# A minibinder for a Polaribacter universal stress protein

Target sequence: MNRNKYKVLVLSNLEGRNAKETLKYGIDVCKEIDGALELFCVKKPREVVTTDNPLSAMRRVNKSYIETSEKAKSLIREITKDEFFAVKTTIEFGNVKNEIEHYIASLNPDVIILGERQKRFFRLNTDSLTNFITKKYTNKVFITNKNNVVDVAISLNQIKTKGQSA

Starting binder: SNKILSDEELTQIYPQIKFLIQYFYPEAKPGYEFFDELFKTIFNSGHSKDTVEKNVIELLKRYGLSEKILKDVREIFAEY

Structure prediction before any mutation:
């Protein structure tokens, strides 16, 4: 079997206390449902670059890319330890909503995983993004503290059963 | 001469060019189809810096991107 049954997408900027927990939840979901895991991280340009000089900005972007990539590898290694588990990691810079919409349209995932937002993220932008994704992809979104891993498998069976009975 | 780019160096070049165009040249608006093609060009041209750069520059020209963009992209490659 060269392909997993499901595509699972974890959306994370790899920052904050919940980054490892969110990625671990995604790995655990993939093990439960036979999913292939993709990690998608979007960085806002203004959080990376403040200069008007393009070459200085590109060096800063490259540094941020390397640091984020190494963080993802480190978290994956901490979670999987000696177990082989492939995680395709994609890091983009741009408008967060637009990059996520484009990536989801291209990947067409069966499951989208978000970490629970904490008090330091209940400000405007992070709350708005979570609500947007949850509303737009209603039957695909699972949030780490609101759903356990088995709930994902049950939800997928319910969706497929409803689609077949129609 | 014929610098050979590692997989890590190829992986670093794509996001820099994408960010350059999106952030410093937003009026160009080549679309996500261009960026998908840019990714393929960087990763399917082999590991020769000169070949990767040539193919990227040819792609930028095909999409009608400005000489300012072409110059900045060449300077990104010059860092490698």
């Amino acid at each position: 079997m060269n392909r997993n049954k499901y595509k699972v997408l974890v959306l994370s900027n790899l920052e904050g206390r919940n980054a490892k927990e969110t990625l671990k939840y995604g790995i655990d979901v993939c093990k439960e449902i036979d999913g292939a895991l993709e990690l998608f991280c979007v960085k806002k340009p203004r959080e990376v670059v403040t200069t008007d000089n393009p070459l200085s900005a590109m060096r800063r972007v490259n540094k941020s890319y390397i640091e984020t990539s190494e963080k993802a590898k480190s978290l994956i290694r901490e979670i999987t330890k000696d177990e082989f588990f492939a995680v395709k990691t994609t890091i983009e810079f741009g408008n967060v909503k637009n990059e996520i919409e484009h990536y989801i349209a291209s990947l067409n995932p069966d499951v989208i995983i978000l970490g629970e937002r904490q008090k330091r993220f209940f400000r405007l932008n992070t709350d708005s993004l979570t609500n947007f994704i949850t509303k737009k992809y209603t039957n695909k979104v699972f949030i780490t503290n609101k759903n356990n891993v088995v709930d994902v498998a049950i939800s997928l069976n319910q969706i497929k059963t409803k689609g077949q009975s129609a | 001469s014929n610098k050979i780019l590692s997989d890590e160096e190829l992986t670093q070049i794509y996001p820099q060019i994408k960010f350059l165009i999106q952030y410093f040249y937003p009026e160009a608006k080549p679309g996500y189809e261009f960026f998908d093609e840019l990714f393929k060009t960087i990763f399917n041209s082999g590991h020769s810096k000169d070949t990767v750069e040539k193919n990227v520059i040819e792609l930028l020209k095909r999409y009608g991107l400005s000489e300012k963009i072409l110059k900045d992209v060449r300077e990104i490659f010059a860092e490698y």

The site on this universal stress protein combines nonpolar side chains (target Pro45, Val49, Met58, Val61, Tyr65 and Phe93) with polar ones (target Arg59, Asn62, Glu92, Glu99 and His102). The 80-residue binder meets it mainly through helix 1, assisted by helices 2 and 4.

All structures and binding effects here come from computation, not laboratory measurement. Each mutant is made from the parent, the best design so far. Residues belong to the binder unless marked as the target's.

## Helix 1 and its neighbours

Problem: Phe39, in helix 2, has no stable contact with the target. Is the F39K mutant a weaker or stronger partner?

Solution: Apparently neither, by prediction, so the parent stays. Lys39 only grazes target Glu92, probably too lightly for their opposite charges to matter.

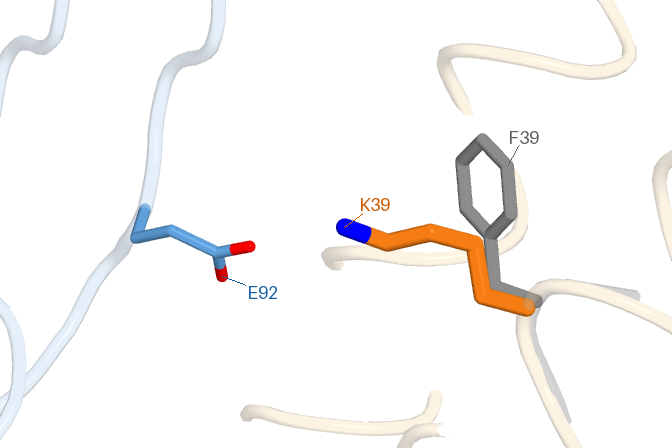
F39K beside target Glu92, with the old side chain gray, the new one orange and the target blue. These views use one predicted model apiece and draw its polar contacts as dashes; some don't hold up in repeat predictions, and the text doesn't count them.

Problem: In helix 1, Pro15 rests against target Tyr65 and Phe93, and Leu20 against target Met58. What does P15V+L20N do to affinity?

Solution: Predicted affinity increases, and this mutant becomes the parent. Both positions keep their partners, while Glu8 gains a hydrogen bond to target Tyr65. Valine restores the backbone NH that proline lacks and may steady the helix, though neither replacement is tested alone.

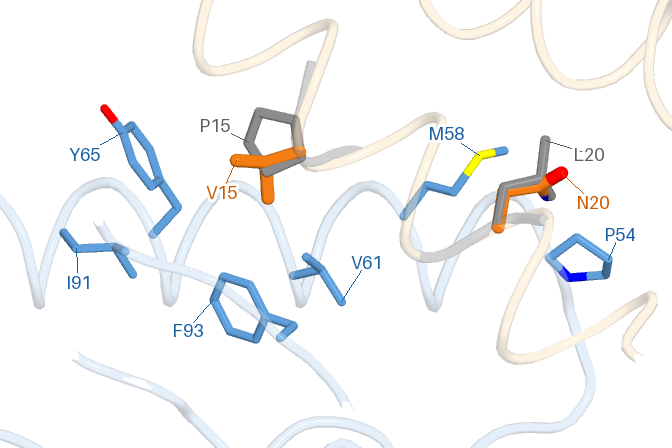
P15V+L20N with target Met58, Tyr65 and Phe93.

Problem: Phe19 in helix 1 nestles against target Pro45, Val49 and Val61, and Glu75 in helix 4 touches target Leu55. Does F19Y+E75K compromise binding?

Solution: Yes, modelled binding is badly compromised, and the parent stays. Tyr19 keeps target Pro45 and Val61 but loses target Val49, and Lys75 has no lasting contact. A hydroxyl may be costly in this nonpolar patch, although the charge reversal could also contribute.

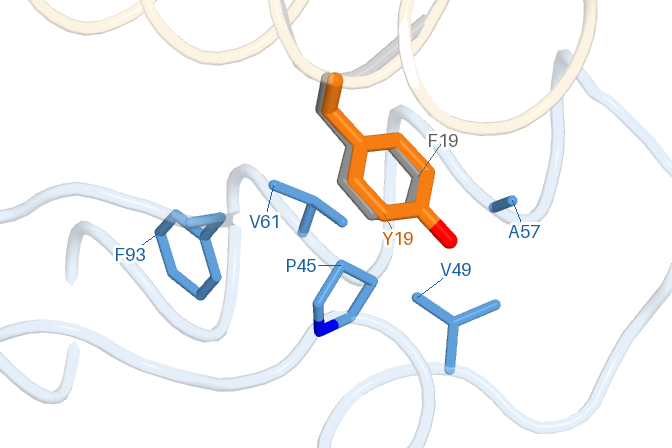
F19Y among target Pro45, Val49 and Val61.

Problem: Phe24 in helix 1 lies against target Asp52, Pro54 and Ala57, and Ile76 in helix 4 against target Met58. Is F24K+I76A a help, a hindrance or neither?

Solution: A large predicted hindrance, so it is dropped. The binder sits differently: Lys24 touches target Glu92 and forms a salt bridge with target Glu99, while Ala76 has no regular partner. Losing nonpolar bulk plausibly undermines the original arrangement.

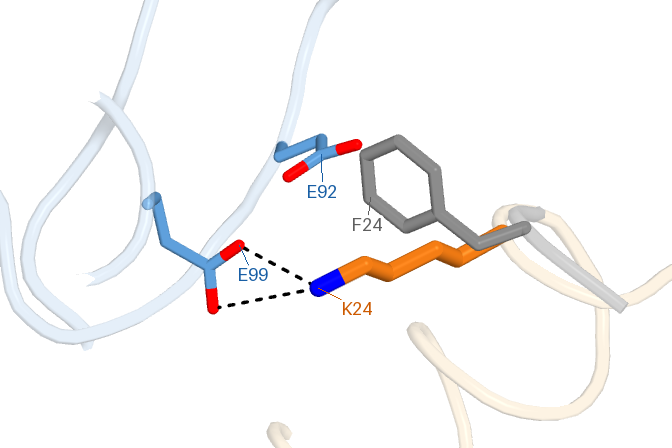
F24K with target Glu92 and Glu99, the old binder laid onto the new pose.

Problem: Glu8 and Thr11 in helix 1 both touch target Tyr65, Glu8 also through a hydrogen bond. If E8L+T11F is introduced, is binding predicted to drop?

Solution: Yes, it is predicted to drop steeply, and the parent stays. The mutant cannot be placed reliably, so contacts offer no explanation. Crowding by the larger phenylalanine is one guess.

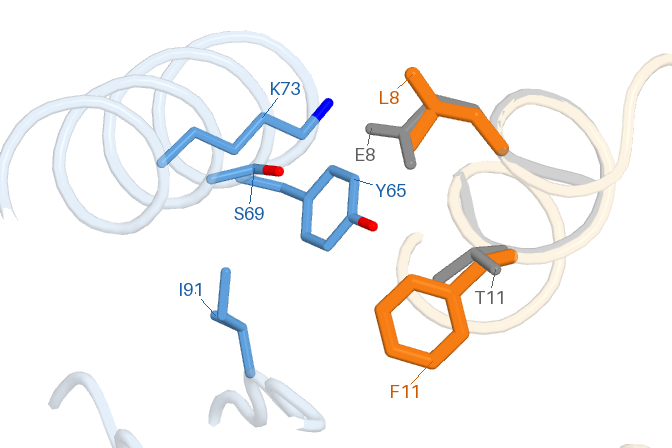
E8L+T11F laid onto the parent's pose, near target Tyr65, Ser69 and Lys73.

## The loop after helix 1

Problem: Pro30 makes no persistent target contact. In which direction does P30L shift affinity?

Solution: Upward, by prediction, and P30L is carried forward. Leu30 has no persistent contact either, and Glu75 loses target Leu55. The contacts do not explain the gain; a change in the loop's flexibility might.

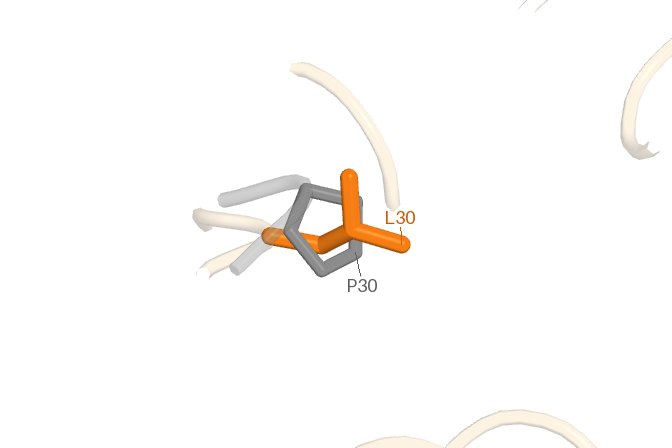
P30L, with no target residue close enough to draw.

## Along the face of helix 1

Problem: Gln16 touches and hydrogen-bonds to target Asn62. Does Q16M make a weaker or stronger partner?

Solution: Neither, the prediction suggests, so Gln16 stays. Met16 lies against target Met58 and Asn62, and Phe19 gains target Ala57. Added nonpolar contact may offset the lost hydrogen bond.

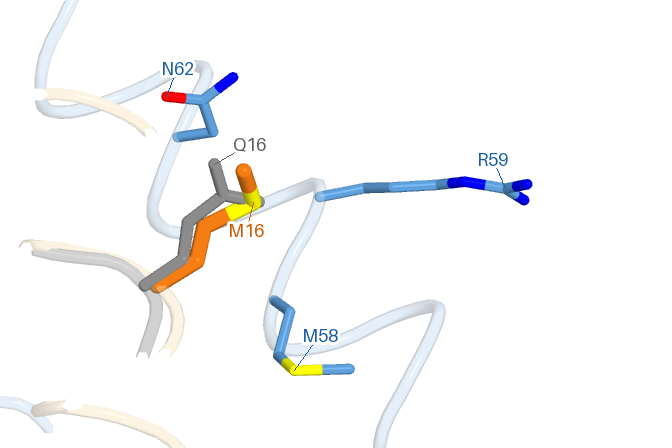
Q16M with target Met58, Arg59 and Asn62.

Problem: Glu8 hydrogen-bonds to target Tyr65, and Gln12 and Gln16 to target Asn62. Gln12 also touches target Tyr65 and Ile66, while Gln22 skims target Phe93 and Glu99. How does E8I+Q12L+Q16S+Q22K affect affinity?

Solution: Computed affinity decreases sharply, and the parent stays. Ile8 only brushes target Tyr65, Leu12 loses the hydrogen bond and target Ile66, and Asn20 leaves target Met58. Ser16 keeps its hydrogen bond and touches target Met58, and Lys22 forms a salt bridge with target Glu99. The combined losses seem to outweigh these additions.

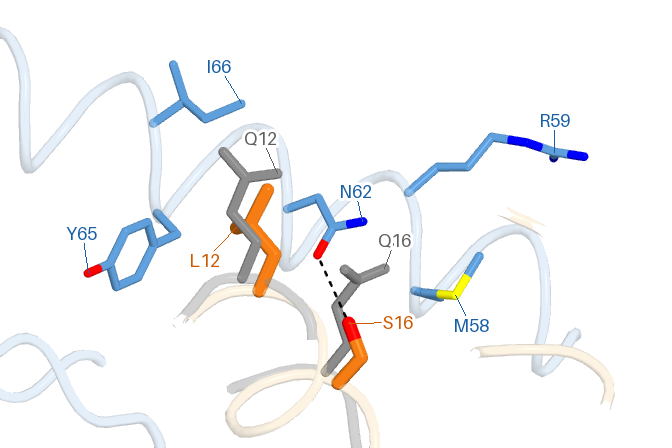
Q12L+Q16S with target Met58, Asn62, Tyr65 and Ile66.

Problem: Thr11 touches target Tyr65, Val15 target Tyr65 and Phe93, and Asn20 target Met58; Phe39 has no regular partner. What is the verdict on T11N+V15R+N20L+F39K: help, hindrance or neither?

Solution: A hindrance to predicted binding, so it is set aside. Arg15 and Leu20 keep the same partners, and Lys39 finds none. Asn11 and Glu8 both disengage from target Tyr65, and Gln12 loses its hydrogen bond to target Asn62. This loosening may outweigh new contacts from Gln16 to the backbone of target Met58 and from Asp72 to target Pro54.

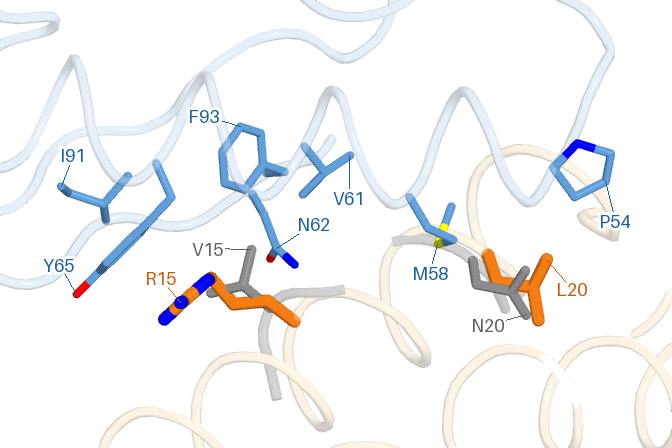
V15R+N20L with target Met58, Tyr65 and Phe93.

Problem: Thr11 leans on target Tyr65. With T11S alone, is binding predicted to drop?

Solution: No, it is predicted to stay level, and Thr11 is retained. Ser11 still reaches target Tyr65, and Glu75 regains target Leu55. The hydrogen bonds from Glu8 to target Tyr65 and from Gln12 to target Asn62 disappear, suggesting that neither is essential.

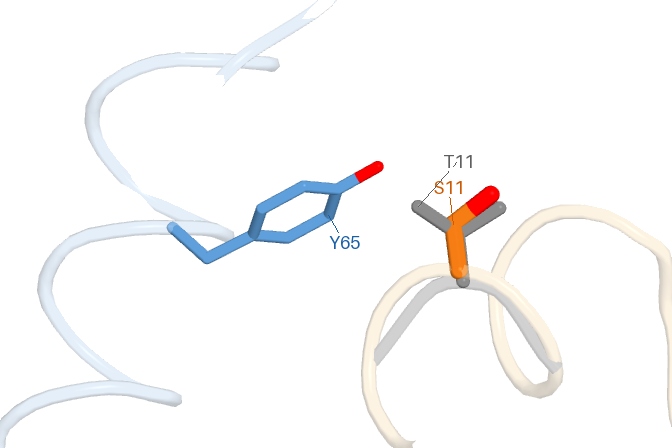
T11S beside target Tyr65.

## The aromatic positions and their surroundings

Problem: In helix 1, Phe19 touches target Pro45, Val49, Met58 and Val61, and Tyr23 shares the first two. Asp36 in helix 2 hydrogen-bonds to target His102, and Ile76 meets target Met58. Which way does F19I+Y23F+D36R+I76Q move affinity?

Solution: Far downward in the prediction, and the parent stays. No dependable arrangement emerges. Losing the Phe19 ring could leave the nonpolar patch poorly covered, but any of these replacements may be responsible.

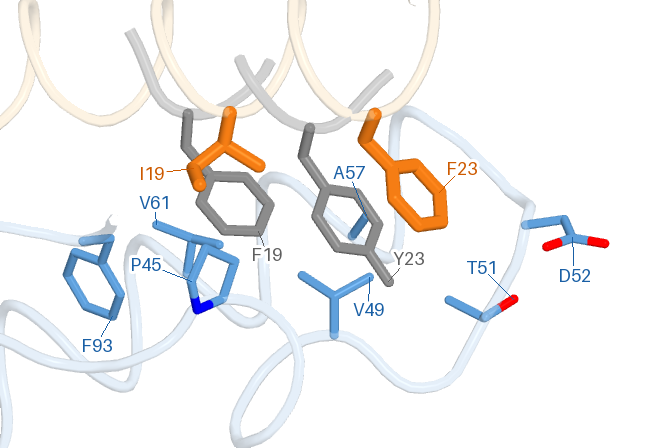
F19I+Y23F with target Pro45, Val49 and Val61.

Problem: Tyr14 in helix 1 grazes target Glu92, and Gln16 hydrogen-bonds to target Asn62. Is the Y14F+Q16H mutant a weaker or stronger partner?

Solution: Much weaker, by prediction, so it is discarded. Its position on the target is uncertain, leaving the cause open. Since Q16M is tolerated, losing glutamine's hydrogen bond is unlikely to be the whole reason.

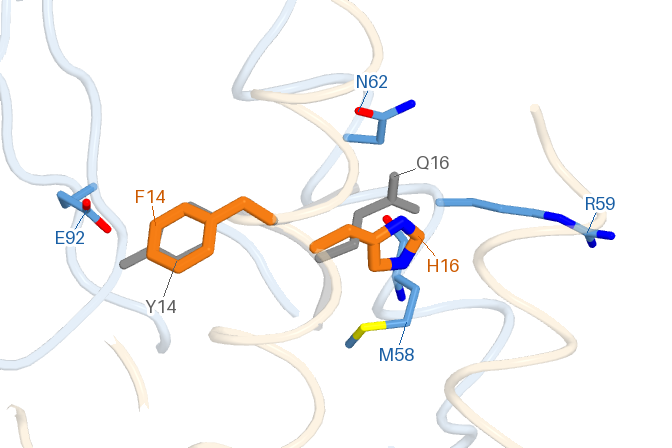
Y14F+Q16H laid onto the parent's pose, near target Met58, Asn62 and Glu92.

Problem: Thr11 meets target Tyr65, and Gln16 target Asn62. What effect does T11S+Q16M have on affinity?

Solution: None discernible in the prediction, and the parent stays. Ser11 keeps target Tyr65, Met16 touches target Met58 and Asn62, and Glu8 loses its hydrogen bond. As with each replacement alone, preserved packing seems sufficient.

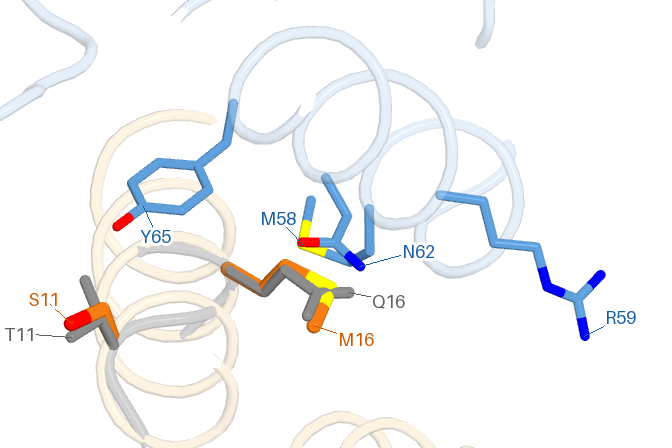
T11S+Q16M with target Met58, Asn62 and Tyr65.

## An outlying loop and the helix 4 edge

Problem: Ser48 sits in a loop without sustained target contact. Does S48K compromise binding?

Solution: No, predicted binding is intact but no better, so Ser48 stays. Lys48 also finds no lasting partner, which probably explains the indifference.

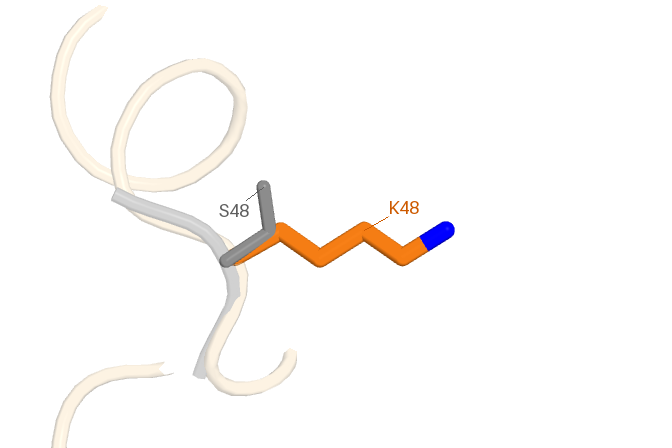
S48K, with no target residue near enough to show.

Problem: In helix 4, Val73 has no stable target contact, Ile76 touches target Met58, and Glu79 forms a salt bridge with target Arg59. The terminal Tyr80 hydrogen-bonds to target Asn62. Is V73A+I76V+E79D+Y80F a help, a hindrance or neither?

Solution: A predicted help, and this mutant becomes the parent. The shorter Val76 and Asp79 preserve their interactions, Ala73 stays out of contact, and Phe80 merely brushes target Asn62. Lys18 gains a hydrogen bond to the backbone of target Phe93, and Phe19 reaches target Ala57. Trimming helix 4 may let helix 1 settle better, though no single replacement can be credited.

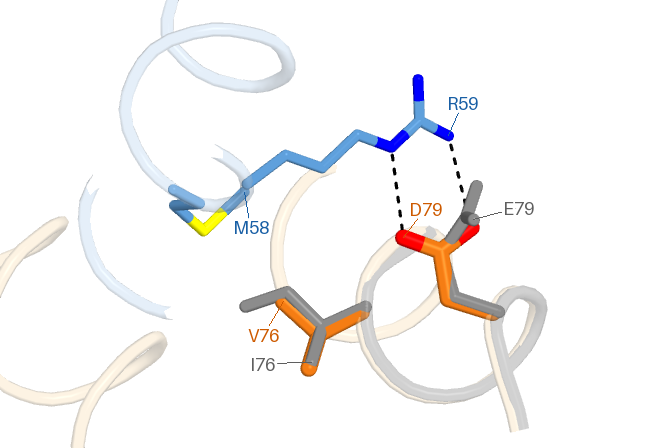
I76V+E79D with target Met58 and Arg59.

## What this target wants

The best design carries P15V+L20N+P30L+V73A+I76V+E79D+Y80F. Its interface is confidently modelled, and it is predicted to bind far better than the starting binder.

Final sequence: SNKILSDEELTQIYVQIKFNIQYFYPEAKLGYEFFDELFKTIFNSGHSKDTVEKNVIELLKRYGLSEKILKDAREVFADF

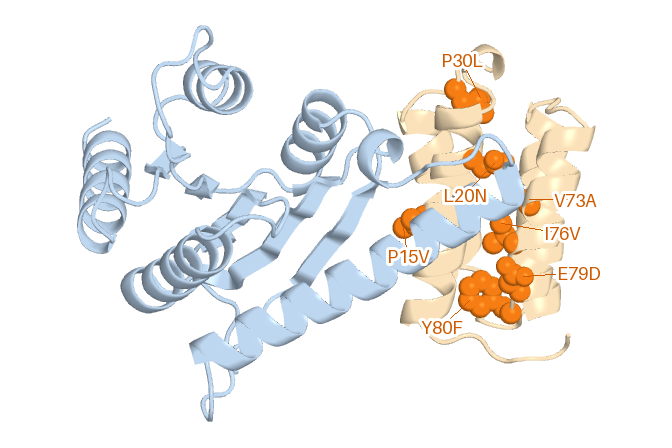
The final complex, with the target pale blue, the binder pale orange and side chains that differ from the start as orange spheres.

The predictions favor a nonpolar face on helix 1: compact Val15 against target Tyr65 and Phe93, aromatic Phe19 among target Pro45, Val49, Met58 and Val61, and Phe24 against target Pro54 and Ala57. From helix 4, nonpolar Val76 joins Asn20 in covering target Met58.

Around this face, the favored design pairs Glu8 with target Tyr65, Gln12 with target Asn62, Lys18 with target Glu92 and Glu99, Tyr32 and Asp36 with target Glu99 and His102, and Asp79 with target Arg59. Position 11 accepts threonine or serine, and position 16 glutamine or methionine. Packing around target Tyr65 appears to matter more than the hydrogen bond to it. Away from the interface, leucine is favored over proline at position 30.

The predictions disfavor mutants that replace Phe19 or Phe24, make position 76 tiny or polar, or make position 8 nonpolar. Each of these warnings comes from combined replacements, so the individual costs remain uncertain.